# Mutations in a minibinder against a DUF1987 family protein

The target was a DUF1987 family protein from a Sphingobacteriaceae bacterium.

Target sequence: MSSETIHIEAQEDTPMVKHEIEGNSNVITIAGVSMPENTLDFYIPLLQQIDQVCSGAKKNKLIFHLEYMNSMSNKQVLKLISSTFKNDPELKVIWKFSNGDELIKMKGEEMRSILDGVDFSIEEAITL

Starting binder sequence: RMTSREYEEEMDFDEEEYLELLRIFRRVLLRRYGSSRAALYLTDEQWDELMDAAMEELVRRKEQ

The two are predicted to dock like this:
């Protein structure tokens, strides 16, 4: 039943990915640390899975809650959002940052500026 | 001319430098394509070229 559901457990240097359906929306959450030794081994299959899920009639939401990102991960996240937007121009992106994490917050602000045209909000995560 | 991957493998960057990389990337994007909306339509090769150019600029600043 869940063969088309995305579920990736977090590893030491790669984030978790969880796909849920909320009403008429696919909600995909990407959270944790992103510094894989082989960035493309993680992100190419992820992009393919997201493309499959987000190509249907449902609305789509991507939630990011990253604690660290290296340069290749920054690039791949930008490409992931851009590719998903091509499939769904109504894509909603929610960029979460942990309390006090000014660097992740500012990365979100820069990504929002780079991805002009995407519905992109930046929110402090409520922890606990 | 080194790629962004090759620079990252040879040099240590901290989180603030990766943030600055995004700022440089945005600036190069606007300069080369004239519109911030262009990012949504770039090919993989164009993304790689822009990121490589941004990394080269970041490295140049770091060495000064």
């Amino acid at each position: 039943m869940s063969s088309e559901t995305i579920h990736i457990e977090a590893q030491e240097d790669t984030p978790m990915v969880k796909h849920e359906i909320e009403g008429n929306s696919n909600v995909i959450t990407i959270a944790g640390v992103s510094m894989p030794e082989n960035t493309l081994d993680f992100y190419i299959p992820l992009l393919q899975q997201i493309d499959q899920v987000c190509s249907g009639a449902k609305k789509n939401k991507l939630i990011f809650h990253l604690e660290y990102m290296n340069s290749m991960s920054n690039k791949q996240v930008l490409k992931l959002i851009s590719s998903t937007f091509k499939n769904d121009p109504e894509l909603k992106v929610i960029w979460k940052f942990s309390n006090g994490d000014e660097l992740i917050k500012m990365k979100g602000e820069e990504m929002r500026s780079i991805l002009d045209g995407v519905d992109f909000s930046i929110e402090e995560a409520i922890t606990l | 001319r080194m790629t962004s991957r090759e620079y990252e493998e040879e040099m240590d960057f901290d989180e603030e430098e990766y943030l600055e990389l995004l700022r440089i990337f945005r600036r190069v994007l606007l300069r080369r394509y004239g519109s911030s909306r262009a990012a949504l339509y770039l090919t993989d090769e164009q993304w790689d070229e822009l990121m490589d150019a941004a990394m080269e600029e970041l490295v140049r600043r770091k060495e000064q």

Nothing was measured experimentally; all structures and effects on binding were computed predictions.

## Leu30Arg

Leu30, in the binder's second helix, had no steady contact with the target. Changing it to arginine gave a predicted gain in binding, and this candidate became the running best. Arg30 also lacked a steady partner, but binder Ser36 moved its hydrogen bond from target Asp116 to the Ser113 backbone, so the benefit may have been indirect.

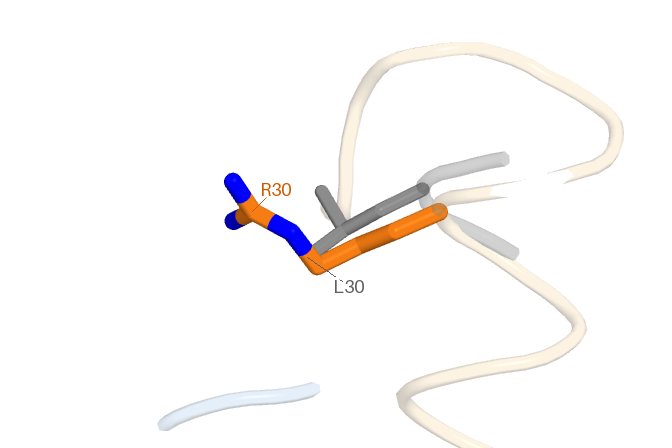
Leu30Arg, with the old side chain gray and the new one orange; target residues, otherwise blue, are too distant to be drawn. Only one of the repeated predictions is pictured each time, with dashes for its possible hydrogen bonds; some don't hold up in repeat predictions, and the text doesn't count them.

## Glu8Leu, Leu19Ala and Arg37Gly

Binder Glu8 hydrogen-bonded to target Ser71, Leu19 lay against target Met106 and Lys107, and Arg37 bonded to the backbone of target Asp116. Replacing them with leucine, alanine and glycine was strongly disfavored by the calculation. The binder could no longer be placed reliably, perhaps because several separate attachment points were removed at once.

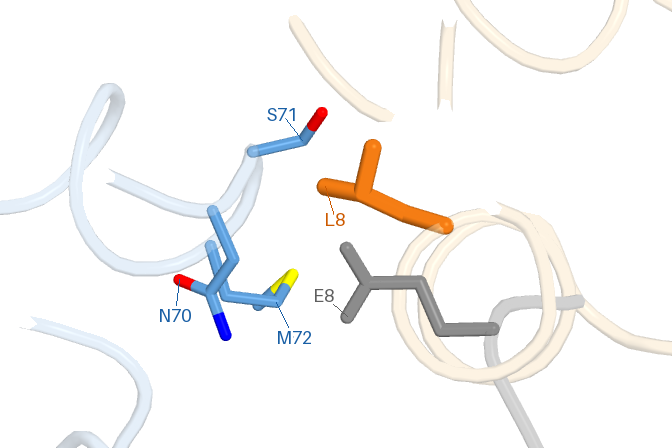
Glu8Leu beside target Asn70, Ser71 and Met72.

## Tyr18Arg and Leu22Tyr

In the second helix, Tyr18 rested on target Asn70 and Ser71, while Leu22 sat among target Asn74, Lys107, Glu110 and Met111. With arginine and tyrosine in their places, the candidate was expected to be a far weaker binder. No dependable binding arrangement emerged. Tyrosine may have been too bulky for position 22, or Arg18 may have been repelled by target Lys107.

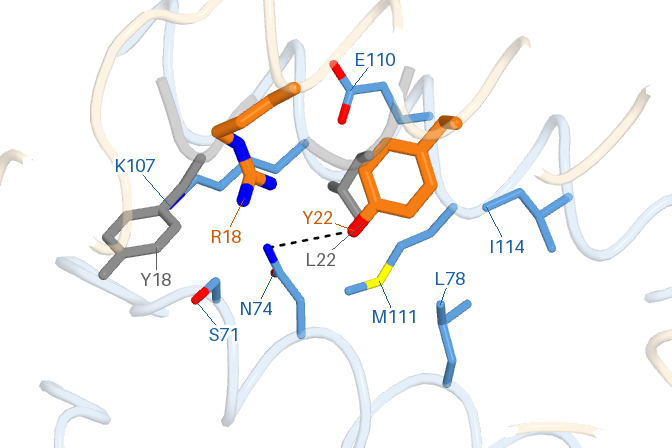
Leu22Tyr and Tyr18Arg with target Ser71, Asn74, Lys107, Glu110 and Met111.

## Ala38Ser and Trp47Ile

Ala38, in a binder loop, had no lasting partner, and Trp47, in the third helix, covered target Lys75, Leu78 and Lys79. Substituting serine and isoleucine was predicted to boost binding, and both entered the running best. Ser38 hydrogen-bonded to the backbone of target Asp116, Ile47 retained Lys79, and the binder's first helix gained contacts with target Asn70 and Met72. The new hydroxyl plausibly secured the loop, although its effect was not isolated.

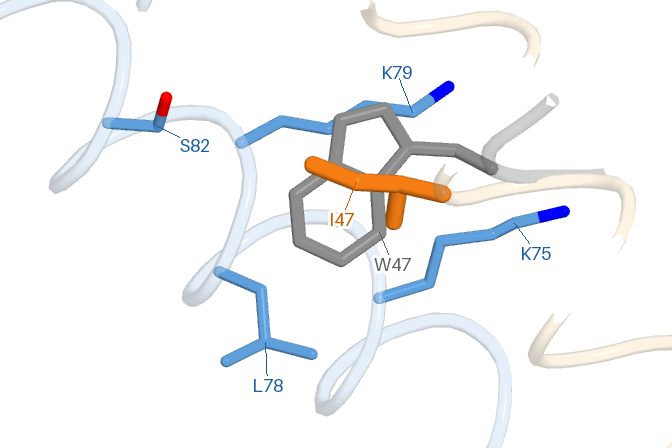
Trp47Ile with target Lys75, Leu78, Lys79 and Ser82.

## Arg5Gly and Ala39Trp

Binder Arg5 leaned on target Met72, and Ala39 touched target Ile114, sharing a backbone hydrogen bond with it. The modelled interaction became weaker with glycine and tryptophan at these sites. Trp39 reached target Ser82, Phe85, Leu115 and Val118 but left Ile114, Gly5 only grazed Met72, and binder Ser38 lost its hydrogen bond. The added hydrophobic contact apparently did not repay these losses.

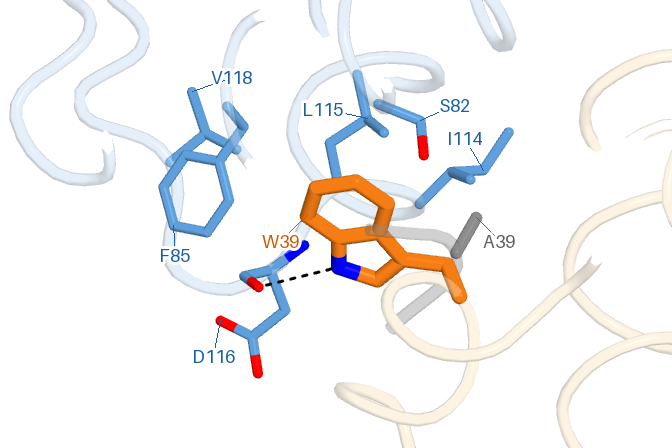
Ala39Trp among target Ser82, Phe85, Ile114, Leu115, Asp116 and Val118.

## Glu15Gln

Binder Glu15 contacted target Tyr68 and formed a salt bridge with target Lys107. Glutamine left predicted binding about the same and was not retained. It kept the Tyr68 contact and hydrogen-bonded to Lys107 and the backbone of target Met69, suggesting that neutral hydrogen bonds could replace the charge pair.

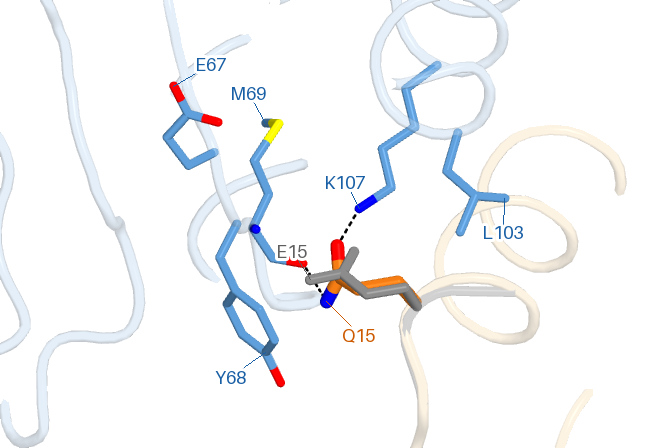
Glu15Gln near target Tyr68, Met69 and Lys107.

## Arg26Gly and Ser38Glu

Binder Arg26 formed a salt bridge with target Glu110 and touched Ile114, while Ser38 held the backbone of target Asp116. Glycine and glutamate here produced a predicted loss. Gly26 scarcely reached Ile114, and Glu38 found no steady partner. Glycine may also have loosened the helix, and glutamate was probably ill suited to the acidic Asp116.

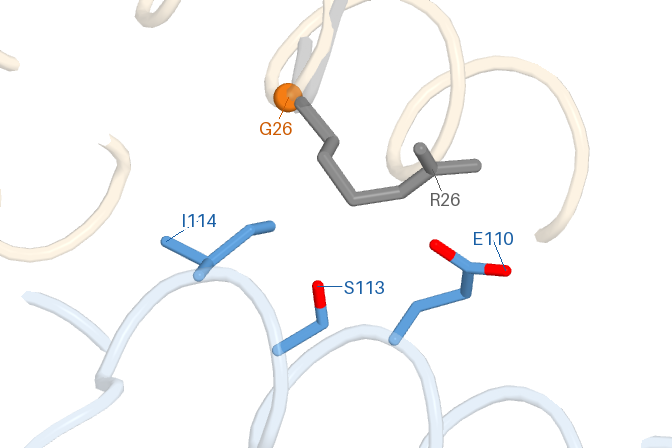
Arg26Gly opposite target Glu110, Ser113 and Ile114.

## Glu15Asp and Tyr41Asp

Aspartate replaced both Glu15, the partner of target Tyr68 and Lys107, and loop residue Tyr41, which lay on target Phe85. The calculation showed no clear preference, so the running best stood. Asp15 kept its predecessor's partners and added target Leu103, whereas Asp41 lost Phe85. That aromatic contact seemed dispensable, unless the other mutation compensated.

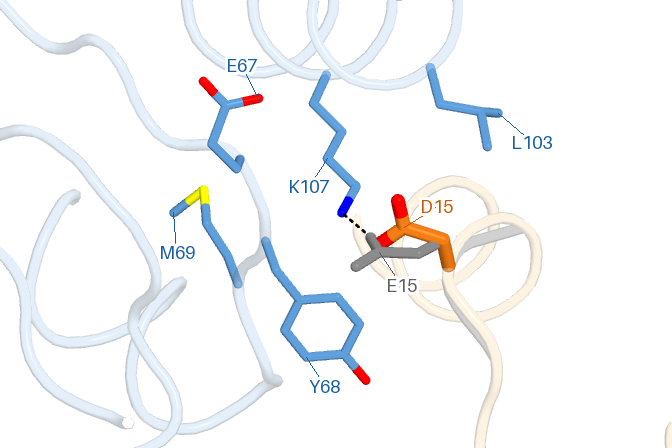
Glu15Asp with target Tyr68, Leu103 and Lys107.

## Ser4Lys, Leu19Lys and Arg26Lys

Binder Ser4 skimmed target Ser71, Met72 and Lys75, Leu19 met target Met106 and Lys107, and Arg26 engaged target Glu110 and Ile114. Lysine at all three positions was predicted to diminish binding greatly. The binder shifted and shed first-helix contacts, Lys19 kept only Met106, and Lys26 exchanged Glu110 for target Ser113. Placing positive charges near target Lys75 and Lys107 was a possible cause.

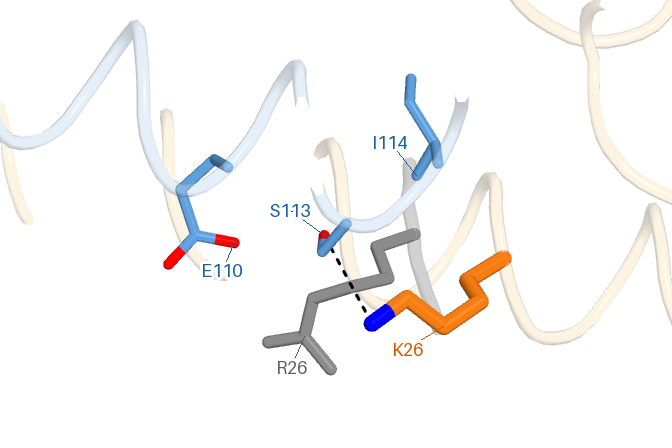
Arg26Lys beside target Glu110, Ser113 and Ile114.

## Leu29Pro and Ser38Ala

Leu29, in the second helix, lightly touched target Ile114, and binder Ser38 bonded to the backbone of target Asp116. Introducing proline and restoring alanine brought a large predicted loss. Pro29 made no steady contact, and Ala38 lacked the hydrogen bond. Proline has no amide hydrogen to donate within a helix, so distortion may have compounded the missing bond.

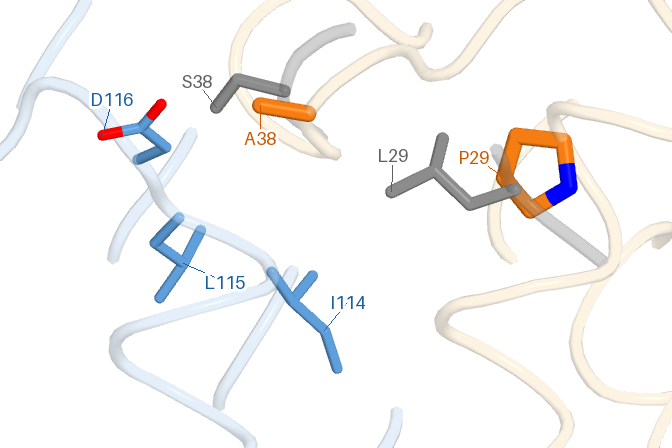
Ser38Ala and Leu29Pro with target Ile114, Leu115 and Asp116.

## Phe25Val and Arg26Lys

Binder Phe25 spanned target Leu78 and Ile114, next to the salt bridge between Arg26 and target Glu110. With valine and lysine, the modelled interaction was essentially unchanged, and neither was kept. Val25 reached only Ile114, while Lys26 preserved the salt bridge. The aromatic ring thus appeared optional, and Lys26 alone was unlikely to explain the loss with three lysines.

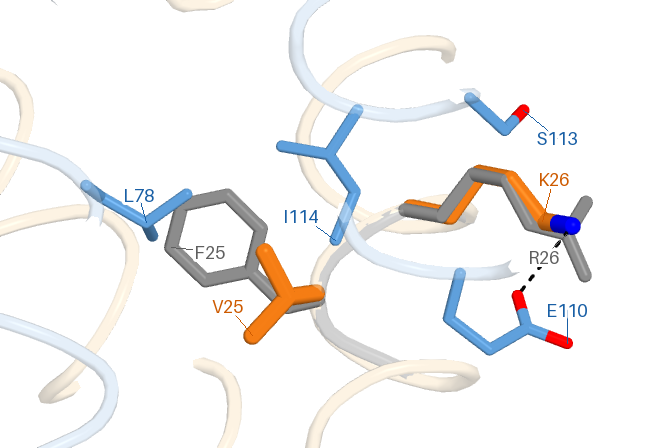
Arg26Lys and Phe25Val with target Leu78, Glu110, Ser113 and Ile114.

## Glu15Leu and Arg26Gln

Binder Glu15 and Arg26 formed salt bridges with target Lys107 and Glu110, respectively. The candidate carrying leucine and glutamine instead was expected to be a much weaker binder. It shifted on the target, with Leu15 touching only target Leu103 and Gln26 only target Ile114. Unlike glutamine or aspartate at position 15, leucine offered Lys107 no polar group, which may have contributed.

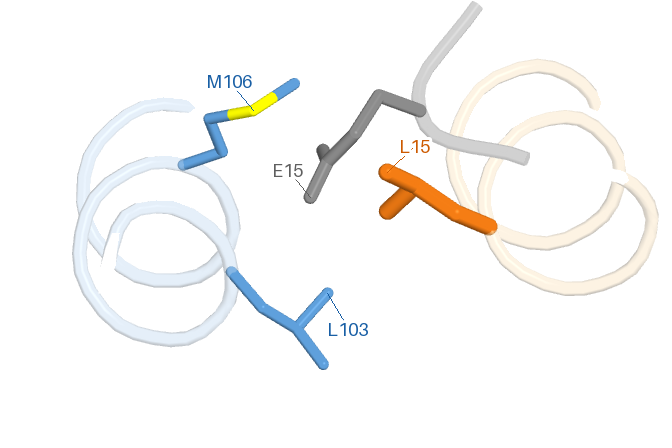
Glu15Leu near target Leu103 and Met106, with the old binder overlaid on the new pose.

## Arg23Lys and Leu40Ile

Binder Arg23 formed a salt bridge with target Glu110. Loop residue Leu40 nestled against target Phe85, Leu115, Gly117 and Val118, its backbone bonded to target Ser82. Changing them to lysine and isoleucine had little predicted effect, and the running best remained. Lys23 touched Glu110 without the salt bridge, and Ile40 kept only Phe85 and Leu115. New contacts with target Tyr68 and Leu103 may have offset this.

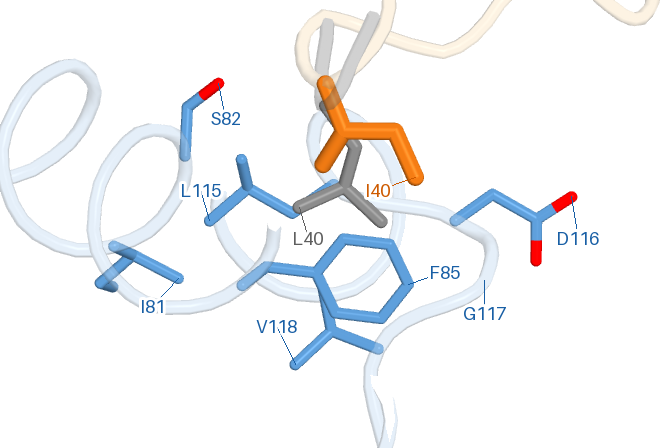
Leu40Ile among target Ser82, Phe85, Leu115, Gly117 and Val118.

## Ser4Gln, Leu22Met and Phe25Ile

Binder Ser4 lay at the fringe near target Met72, Leu22 contacted target Asn74, Lys107, Glu110, Met111 and Ile114, and Phe25 met target Leu78 and Ile114. The combination of glutamine, methionine and isoleucine was disfavored by the calculation. The binder moved: Gln4 had no steady partner, Met22 kept Glu110 and Ile114, and Ile25 kept Ile114. Reshaping neighboring hydrophobic residues together may have spoiled their fit.

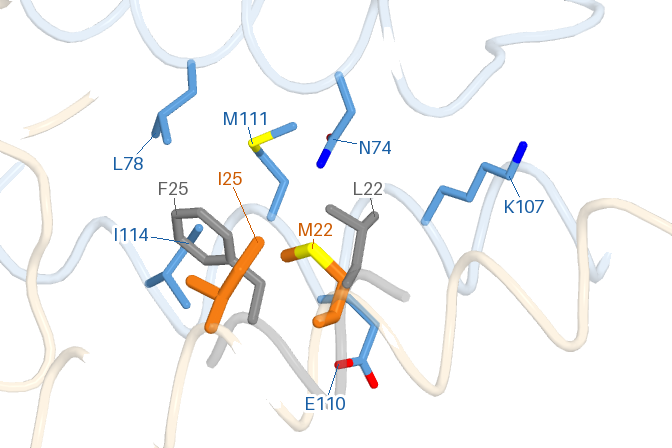
Leu22Met and Phe25Ile with target Asn74, Leu78, Glu110, Met111 and Ile114.

## Tyr18Ser and Phe25Val

Binder Tyr18 covered target Asn70 and Ser71, and Phe25 covered target Leu78 and Ile114. Trimming them to serine and valine was roughly neutral in the calculation and was not carried forward. Ser18 hydrogen-bonded to target Asn74 and Lys107, perhaps balancing the lost Leu78 contact and the lost bonds between binder Glu8 and target Ser71.

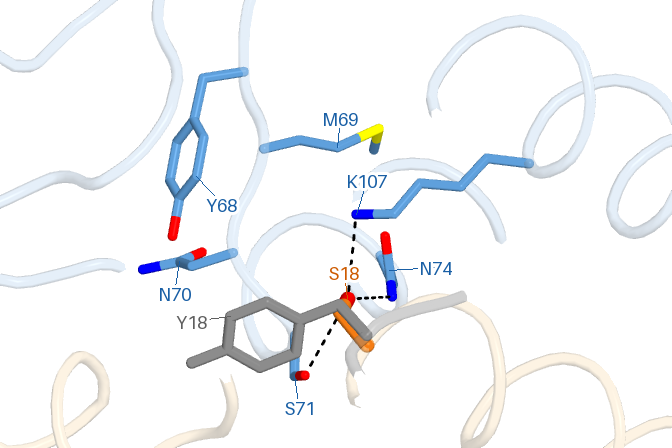
Tyr18Ser with target Asn70, Ser71, Asn74 and Lys107.

## Asp44Thr

Asp44, in the binder's third helix, rested against target Lys79. Threonine was predicted to bind about equally well and was not adopted. It made the same contact, suggesting that a negative charge was unnecessary here.

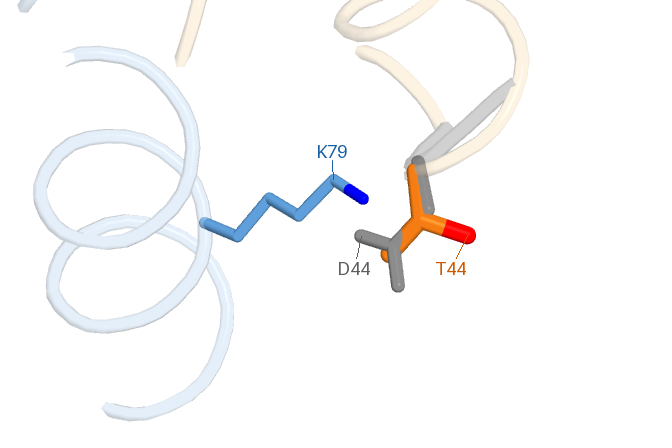
Asp44Thr beside target Lys79.

## Ser4Ala, Leu22Met and Arg26Asn

Binder Ser4 brushed target Ser71, Met72 and Lys75, Leu22 occupied the site around target Met111, and Arg26 paired with target Glu110. With alanine, methionine and asparagine, the modelled interaction became stronger, and the candidate became the running best. Asn26 hydrogen-bonded to target Glu110 and Ser113 while touching Ile114. Met22 lay against target Lys107, Glu110 and Met111, and Ala4 remained peripheral. The short amide may have suited this polar patch, but the credit could not be assigned to any one mutation.

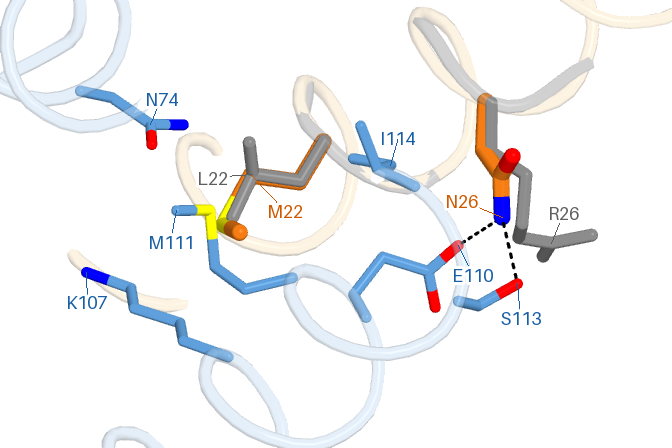
Leu22Met and Arg26Asn with target Lys107, Glu110, Met111, Ser113 and Ile114.

## Glu15Asp

Binder Glu15 still contacted target Tyr68 and Lys107. Shortening it to aspartate, this time alone, gave neither a clear predicted gain nor a loss, so glutamate stayed. Asp15 preserved the Tyr68 contact and the salt bridge, possibly because the flexible lysine accommodated either length.

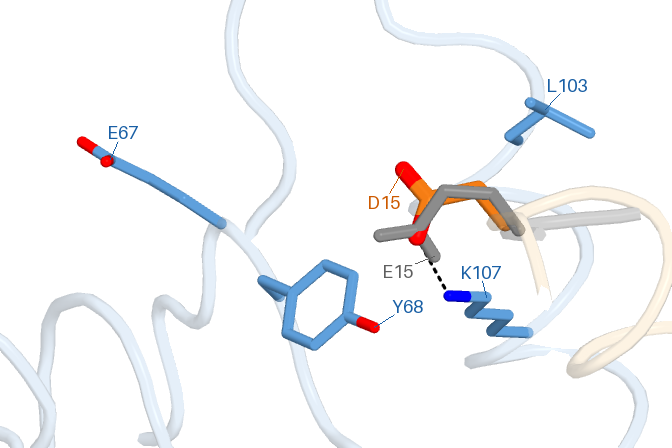
Glu15Asp near target Glu67, Tyr68, Leu103 and Lys107.

## Ser35Pro

Ser35, in a binder loop, had no persistent target contact. Proline left the modelled interaction much as it was and was not kept. Pro35 likewise found no partner, and the loop apparently tolerated its rigidity.

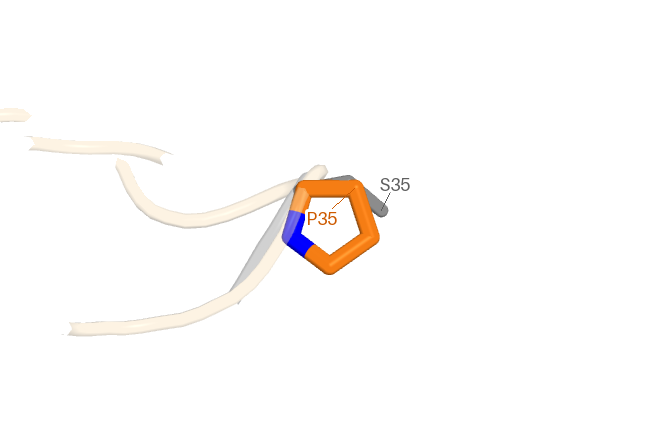
Ser35Pro, with no target residue near enough to be drawn.

## The final design and what the predictions favored

The best design overall carried Ser4Ala, Leu22Met, Arg26Asn, Leu30Arg, Ala38Ser and Trp47Ile. It was expected to be a far stronger binder than the starting design, and its interface was modelled with confidence.

Final binder sequence: RMTAREYEEEMDFDEEEYLELMRIFNRVLRRRYGSSRSALYLTDEQIDELMDAAMEELVRRKEQ

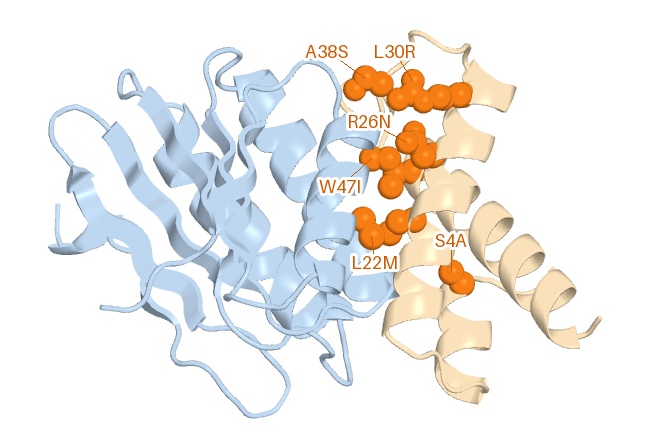
The final complex, with the target pale blue, the binder pale orange and side chains that differ from the start as orange spheres.

The predictions favored a second helix presenting aliphatic side chains, Leu19 and leucine or methionine at 22, to target Met106, Lys107, Glu110 and Met111. Position 25 accepted phenylalanine or valine against target Ile114. Polar residues flanked this core: glutamate, aspartate or glutamine at 15 for target Lys107, and a side chain at 26 that bonded to target Glu110, with asparagine in the best combination.

On one side, binder Arg5 and Glu8 held the target's Asn70 to Met72 stretch. On the other, the favored loop had small residues, Ser38 and Ala39, bonding to the target backbone at Asp116 and Ile114, followed by leucine or isoleucine at 40 against target Phe85 and Leu115. In the third helix, binder Ile47 and Asp48 met target Lys75 and Lys79.

The disfavored mutations all came in combinations, so individual blame remained uncertain. With that caveat, the predictions argued against proline or glycine in the second helix, leucine at polar positions 8 and 15, alanine or lysine at 19, bulky aromatics at 22 or 39, added positive charge near the target's lysines, and an acid facing target Asp116.